Engineer: The target is 2-amino-4-hydroxy-6-hydroxymethyldihydropteridine pyrophosphokinase from Marseilla massiliensis: MNSLTDSSRKSSSSNPLTHRVIIALGSNADHEANLNRALTLIGGVVDISRQTPAMWTEPVGKAAGMFLNSMVAGQTSLTLDELTEATKLMEAQCGRSAQGTAAGRIDIDIDILDYDGLRLHPDDWNRSYIKQLMKHI

The starting minibinder is: DDRERRRRLIAQIYKLYLRIARILRARFPEFADKFREFFVAVFSPGGIARAVLELNGKTFRLEIDRGDDDYEEELVRQLEEVLDFLERQ

Backbone model:
Amino acid sequence: MNSLTDSSRKSSSSNPLTHRVIIALGSNADHEANLNRALTLIGGVVDISRQTPAMWTEPVGKAAGMFLNSMVAGQTSLTLDELTEATKLMEAQCGRSAQGTAAGRIDIDIDILDYDGLRLHPDDWNRSYIKQLMKHI
Amino acid sequence: DDRERRRRLIAQIYKLYLRIARILRARFPEFADKFREFFVAVFSPGGIARAVLELNGKTFRLEIDRGDDDYEEELVRQLEEVLDFLERQ
Repeated sequence: MNSLTDSSRKSSSSNPLTHRVIIALGSNADHEANLNRALTLIGGVVDISRQTPAMWTEPVGKAAGMFLNSMVAGQTSLTLDELTEATKLMEAQCGRSAQGTAAGRIDIDIDILDYDGLRLHPDDWNRSYIKQLMKHI
Repeated sequence: DDRERRRRLIAQIYKLYLRIARILRARFPEFADKFREFFVAVFSPGGIARAVLELNGKTFRLEIDRGDDDYEEELVRQLEEVLDFLERQ
């Protein structure tokens, strides 16, 4: 039977240079503007095929306000390592800073949840809002 | 089409950045932060970015205005010049 390392769906290799991804976004400041800016940046490296409606959630930890969350699915030519570093750059490009984060402001969080069937951030997959957003993917 | 062409250029630009940044962090750490700030500025609101890198006696003057019609191709050219130099070191 299939191993954990064989989750790539090799039988669908019509474009072997691309990888299927699911990306979560969340913002607690300038919510729609930051989500839209992040989606534009993500669209530069991901061919987005699905996007969820946005969903409000309560803040956790040091975050100062309500989060507006969304999720996208698509394909990328970047490796997981490349995409991970690219999303960190995109957070900075949306204005995220150490100073703002210390004040509880999260301009944007961009998290890769799935890359070619490899689930990342496993604790997040059990959260209610992640389950709700996944219904639209 | 034009949308797919732009996506390929942007993905290439990110890949070029990441390769250069890894070399800079390993071999020229004093310039890695400057290069990162340049790249962040390119895609931030405003879209104007400048940096000077001095690598093994060679000076690279990076300059991008995202308002220019061909900025993606110009950025690829500037990054390829830096990467080509670094890979020969």

Analyst: All structures and binding effects here come from computation rather than measurement.

Engineer: The first trial puts lysine in place of the binder's Arg7 and arginine in place of its Ser44. Arg7 forms a salt bridge with target Asp47 and a hydrogen bond to the Gly43 backbone, while Ser44 grazes target Gln93. What happens?

Analyst: Predicted binding is about the same, so the starting design remains the current lead. Lys7 keeps the salt bridge but loses the hydrogen bond, while Arg44 bonds to the backbone of target Ala92 and rests against Gln93. The loss and gain may offset each other.

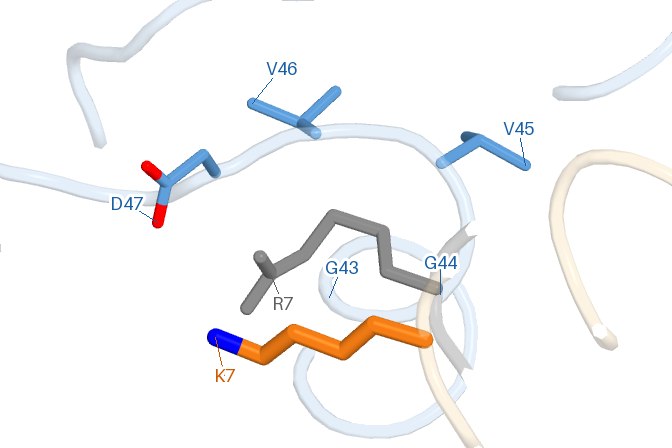
Lysine in place of Arg7 beside target Gly43 to Asp47, with the old side chain gray, the new one orange and target residues blue. Dashes in these pictures mark polar contacts in a single prediction; the text follows the consensus of the predictions, so the two can differ.

Engineer: What about phenylalanine alone in place of Arg7, the partner of target Asp47?

Analyst: That is predicted to diminish binding, and it is dropped. The ring lies along target Gly43 to Asp47 but makes neither the salt bridge nor the hydrogen bond, which may matter in this version of the interface.

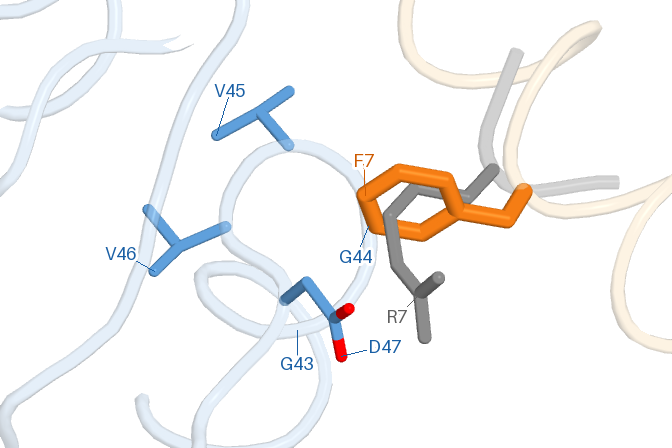
Phenylalanine in place of Arg7, beside target Gly43 to Asp47.

Engineer: Take valine in place of Ile10 and phenylalanine in place of Tyr17. On the binder's first helix, these touch target Gly44 and Leu89, respectively.

Analyst: The pair is predicted to leave binding much as it is, and is not kept. Both contacts persist, suggesting that neither isoleucine's extra carbon nor tyrosine's hydroxyl is essential.

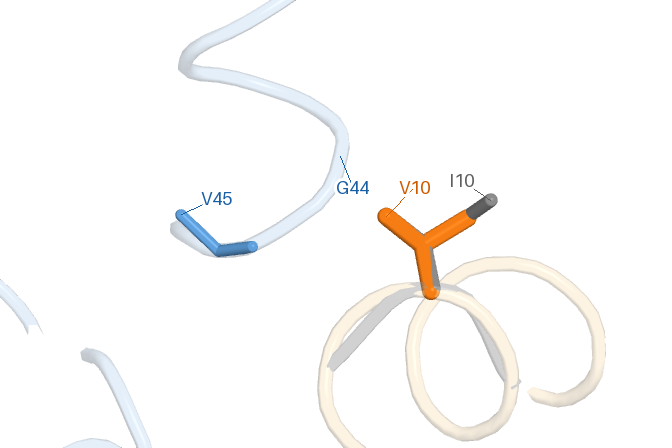
Valine in place of Ile10, near target Gly44 and Val45.

Engineer: And histidine in place of Ala11, with methionine in place of Tyr14? Ala11 hardly reaches the target. Tyr14 sits against target Val45, Ala86, Leu89 and Met90 and hydrogen-bonds to Gln93.

Analyst: Together they are predicted to diminish binding, so the current lead stays. His11 touches target Gly44 and bonds to Ser77, but Met14 loses Met90 and Gln93. A flexible chain may fill this hydrophobic patch less well than a ring, though histidine could share the blame.

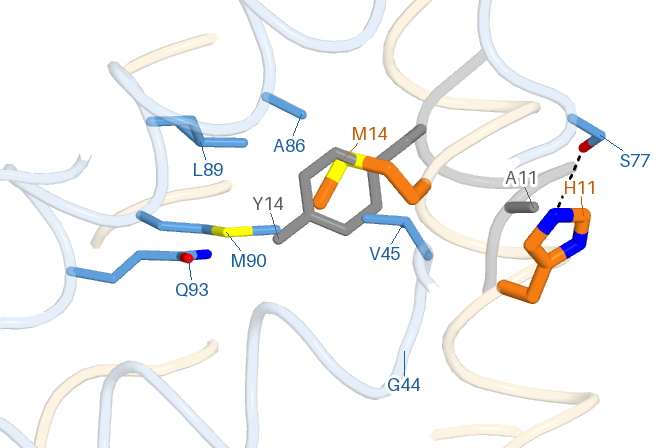
Methionine in place of Tyr14 and histidine in place of Ala11, with target Val45, Ser77, Leu89, Met90 and Gln93.

Engineer: Next is glutamine in place of Lys15 and aspartate in place of Tyr17. Lys15 bonds to the backbone of target Ser77 and touches Leu78 and Glu82; Tyr17 covers target Leu89.

Analyst: This is predicted to diminish binding sharply and is discarded. No reliable bound arrangement emerges, so there are no new contacts to read. Removing a positive charge near Glu82 and putting a negative one beside leucine could both be costly.

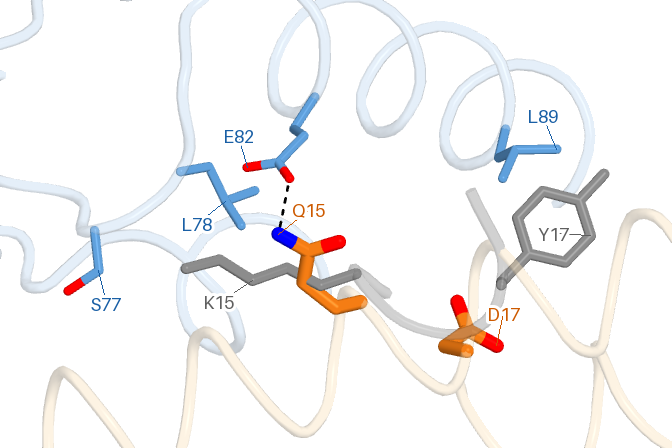
Glutamine in place of Lys15 and aspartate in place of Tyr17, with target Ser77, Leu78, Glu82 and Leu89.

Engineer: On the binder's second helix, Val40 meets target Ala92 and Gln93. How does glutamate in place of Val40 fare?

Analyst: It is predicted to diminish binding greatly, so valine stays. Glu40 touches target Leu89 and Gln93, while the binder's Tyr14 and Phe43 lose their hold on Gln93. A charge in this largely nonpolar spot probably unsettles its neighbors.

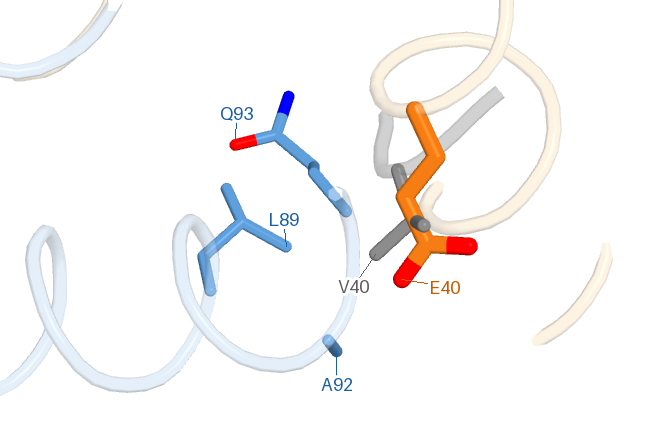
Glutamate in place of Val40, with target Leu89, Ala92 and Gln93.

Engineer: Consider tyrosine in place of Phe43 and arginine in place of Ser44. Phe43 leans on target Gln93, which Ser44 only brushes.

Analyst: The combination is predicted to boost binding and becomes the current lead. Tyr43 reaches target Leu41 as well as Gln93, and Arg44 bonds to the Ala92 backbone. The longer side chains may secure this edge of the interface, but neither can be credited alone.

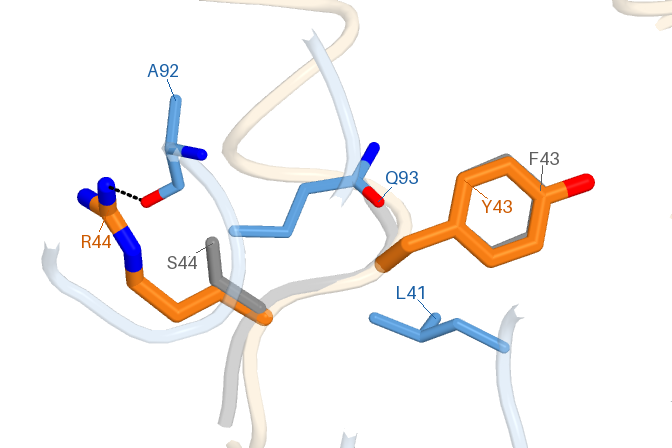
Tyrosine in place of Phe43 and arginine in place of Ser44, with target Leu41, Ala92 and Gln93.

Engineer: From there, what about lysine in place of Arg7 and tryptophan in place of Tyr14? Arg7 touches target Gly44 and Val45 and pairs with Asp47; Tyr14 occupies the patch around target Leu89.

Analyst: These mutations are predicted to diminish binding and are set aside. Lys7 retains only the salt bridge. Trp14 touches the same residues as tyrosine, and the binder's Phe39 and Val40 even gain contacts. The larger ring may fit less comfortably, but the contacts do not settle the cause.

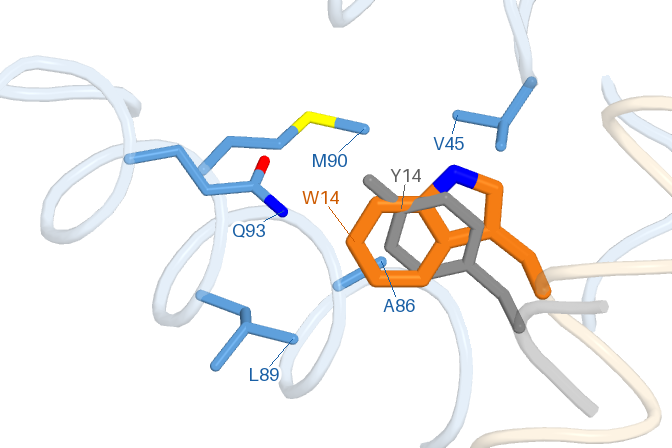
Tryptophan in place of Tyr14, with target Val45, Ala86, Leu89, Met90 and Gln93.

Engineer: Now methionine in place of Ile10, which meets target Gly44, and tryptophan in place of Phe39, which meets target Leu89.

Analyst: They are predicted to diminish binding severely, and both are dropped. Each keeps its partner, so the contacts offer no explanation. Crowding by tryptophan is one possibility.

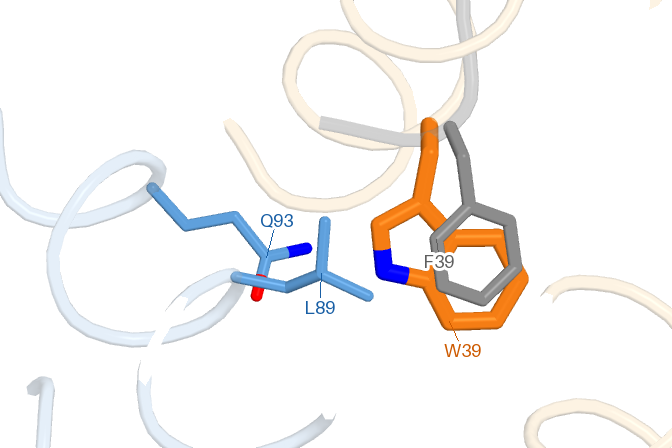
Tryptophan in place of Phe39, with target Leu89 and Gln93.

Engineer: What about phenylalanine in place of Ile10 and glutamate in place of Lys15? Ile10 rests on target Gly44, and Lys15 on target Leu78 and Glu82.

Analyst: The pair is predicted to diminish binding, leaving the current lead in place. The binder sits differently, with Phe10 on target Leu41, Val45, Ala86, Leu89 and Met90, and Glu15 without a lasting contact. Repulsion from Glu82 and the ring's preference for the hydrophobic patch could both drive the shift.

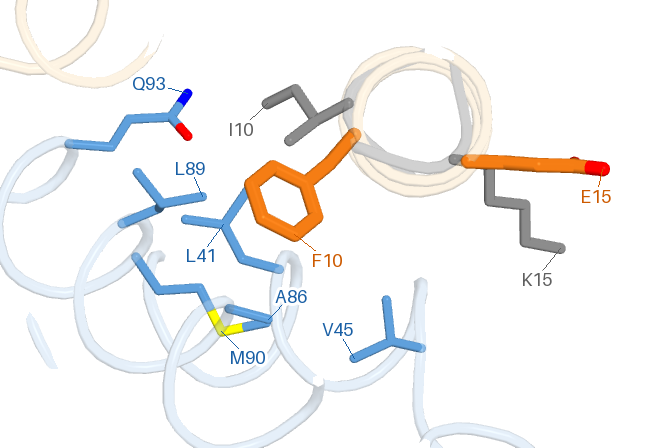
Phenylalanine in place of Ile10 and glutamate in place of Lys15, with the old binder overlaid on the new pose and target Leu41, Val45, Leu89 and Met90 drawn.

Engineer: And arginine alone in place of Lys15, against the same target Leu78 and Glu82?

Analyst: Arginine is predicted to boost binding and joins the current lead. It keeps those contacts, adding a salt bridge with Glu82 and a hydrogen bond to the target Ser77 backbone. Its broad charged tip seems to span both in this pose.

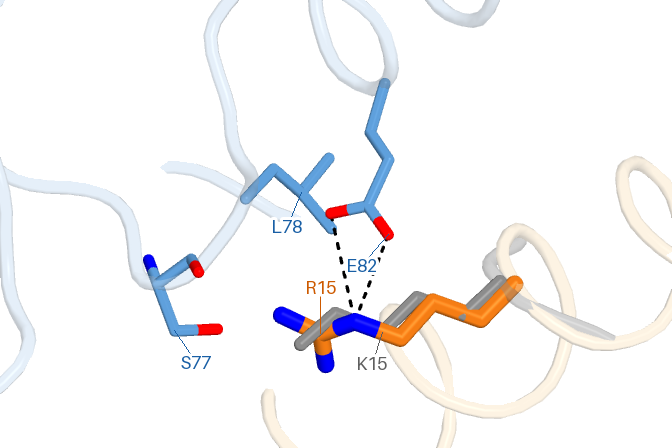
Arginine in place of Lys15, with target Ser77, Leu78 and Glu82.

Engineer: The binder's Glu4 has no persistent target contact. What does tyrosine in place of Glu4 do?

Analyst: It is predicted to diminish binding substantially, so glutamate stays. Tyr4 finds no stable partner either, leaving the result unexplained by contacts. Glutamate might help stabilize the start of the binder's helix.

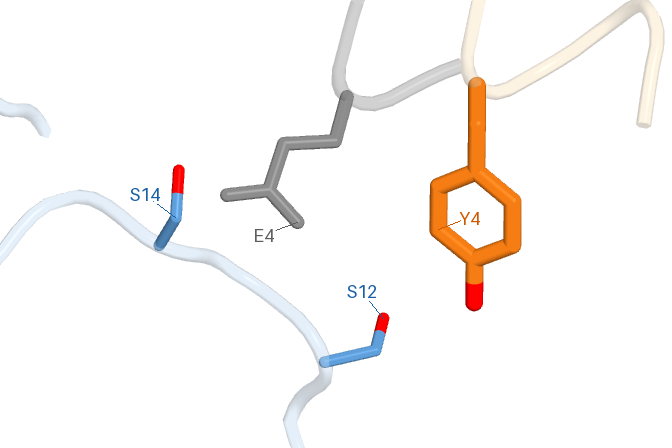
Tyrosine in place of Glu4, with target Ser12 and Ser14.

Engineer: Take lysine in place of Arg7 with glycine in place of Ala11. Arg7 runs along target Gly43 to Asp47, with its backbone bond and salt bridge; Ala11 skims target Val45, Ser77 and Leu78.

Analyst: This pair is predicted to boost binding and is carried forward. Both new residues scarcely touch the target, and the binder's Arg15 loses Glu82 and its bond to the Ser77 backbone. However, binder Ile10 gains target Leu41, binder Leu18 gains target Leu78, and binder Arg25 pairs with target Glu85. Smaller side chains may let the helix settle differently, though neither mutation is isolated.

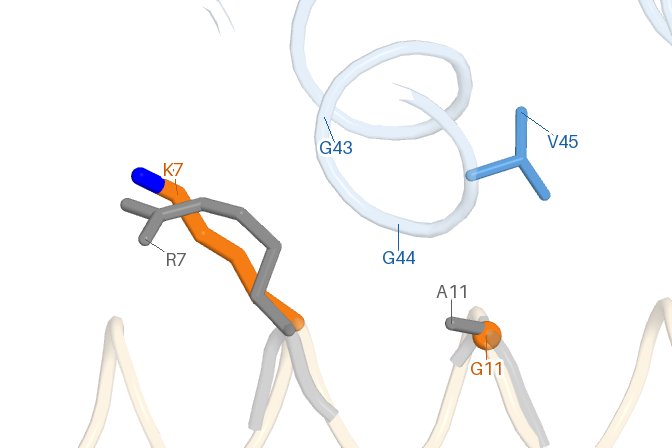
Lysine in place of Arg7 and glycine in place of Ala11, with the old binder overlaid on the new pose and target Gly43, Gly44 and Val45 drawn.

Engineer: Lys7 now only grazes target Gly43 and Gly44. What about tyrosine in place of Lys7?

Analyst: Predicted binding hardly moves, and lysine stays. Tyr7 lies against target Thr40, Gly43 and Gly44, but covering this rim apparently adds little.

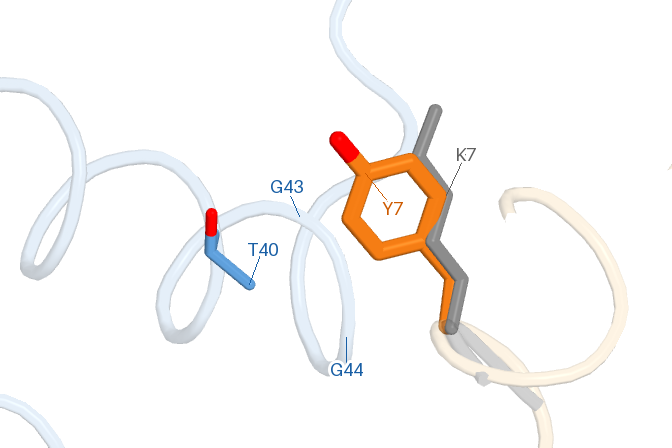
Tyrosine in place of Lys7, with target Thr40, Gly43 and Gly44.

Engineer: Next is lysine in place of Arg15 and phenylalanine in place of Tyr43. Arg15 bonds to target Ser77 and touches Leu78; Tyr43 touches target Leu41 and Gln93.

Analyst: These reversions are predicted to leave binding about level and are not adopted. All those contacts survive, so arginine's advantage probably depends on the pose, and the tyrosine hydroxyl looks dispensable.

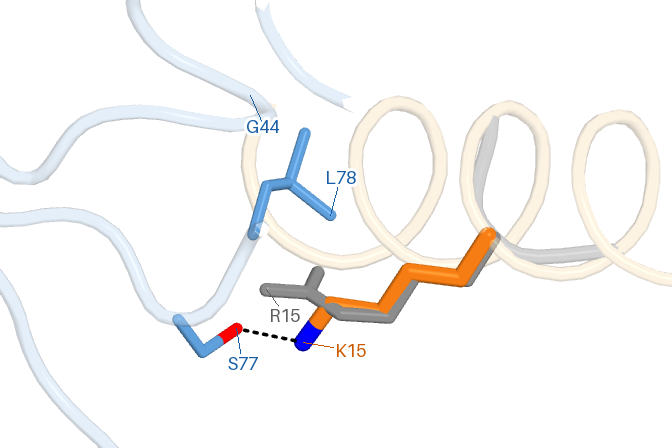
Lysine in place of Arg15, with target Gly44, Ser77 and Leu78.

Engineer: And aspartate in place of Lys7, with serine in place of Arg44? Lys7 brushes target Gly43 and Gly44, while Arg44 touches target Gln93 and bonds to the Gly95 backbone.

Analyst: Again, little change in binding is predicted, and the current lead stands. Asp7 touches target Gly43, and Ser44 only skims Ala92 and Gln93. Neither positive charge seems essential now.

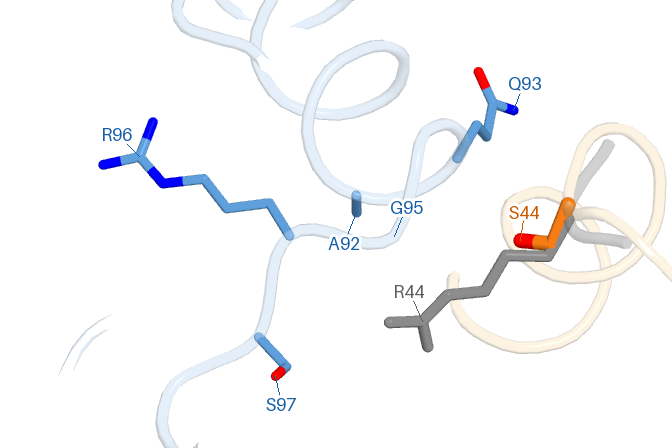
Serine in place of Arg44, with target Ala92, Gln93 and Gly95.

Engineer: What of glutamine in place of Phe39 and phenylalanine in place of Tyr43? Phe39 touches target Leu89 and bonds through its backbone to Gln93; Tyr43 meets target Leu41 and Gln93.

Analyst: Binding is predicted to hold steady, and neither is kept. The new residues preserve those contacts, with some reshuffling around the binder's Tyr14, Tyr17 and Val40. A backbone bond needs no ring, which may explain why glutamine is tolerated.

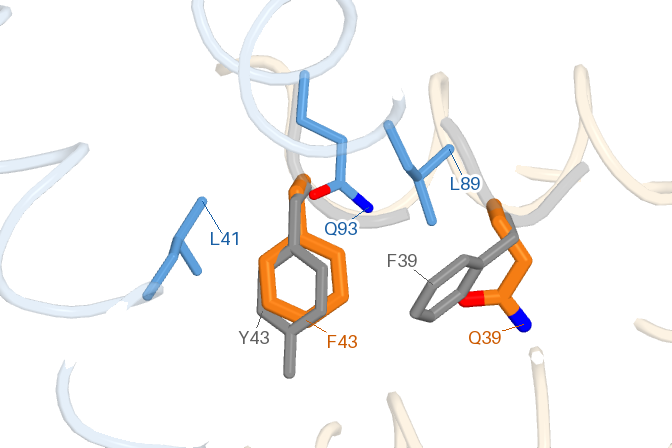
Glutamine in place of Phe39 and phenylalanine in place of Tyr43, with target Leu41, Leu89 and Gln93.

Engineer: How about glutamine in place of Arg6, which lightly touches target Thr40?

Analyst: It is predicted to make no real difference to binding, so arginine stays. Gln6 is just as peripheral.

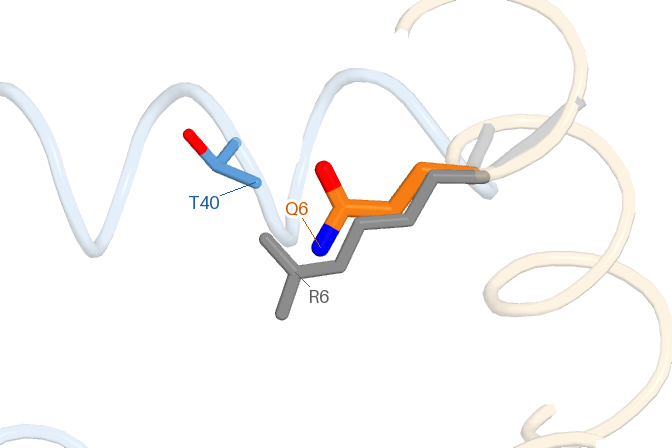
Glutamine in place of Arg6, near target Thr40.

Engineer: Which design is best overall?

Analyst: The current lead, with Lys7, Gly11, Arg15, Tyr43 and Arg44. Together these are predicted to boost binding greatly over the start, with a confidently modelled interface. Its sequence is: DDRERRKRLIGQIYRLYLRIARILRARFPEFADKFREFFVAVYRPGGIARAVLELNGKTFRLEIDRGDDDYEEELVRQLEEVLDFLERQ

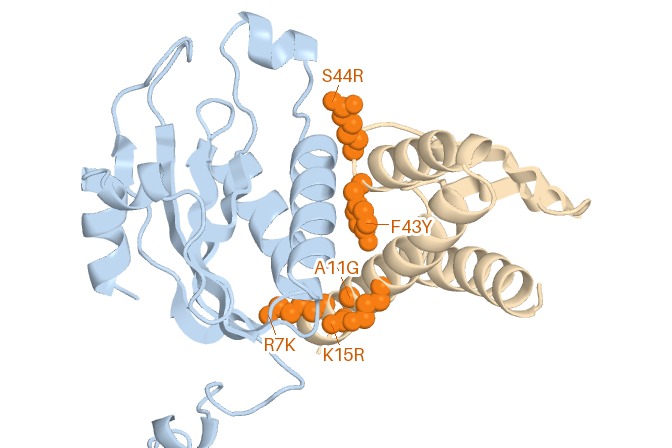
The final complex, with the target pale blue, the binder pale orange and side chains that differ from the start as orange spheres.

Engineer: So what does this target want from a binder?

Analyst: The predictions favor nonpolar cover for the target's helical face. Binder Tyr14 sits on target Val45, Ala86, Leu89 and Met90 and bonds to Gln93. Around it, they favor a modest aliphatic residue at binder position 10, leucine at 18, valine at 40, and tyrosine or phenylalanine at 17 and 43.

They also favor positive charge toward the target's acidic side: arginine or lysine at binder position 15, with Arg22 and Arg25, never mutated here, pairing with target Glu82 and Glu85. Glycine suits binder position 11 alongside Lys7, while positions 6, 7 and 44 tolerate variety in the final design.

They argue against glutamate at binder position 40 and tyrosine at 4. Less certainly, since these come in pairs, they disfavor acids at 15 or 17, replacing Tyr14, and bulkier residues at 10, 11 or 39.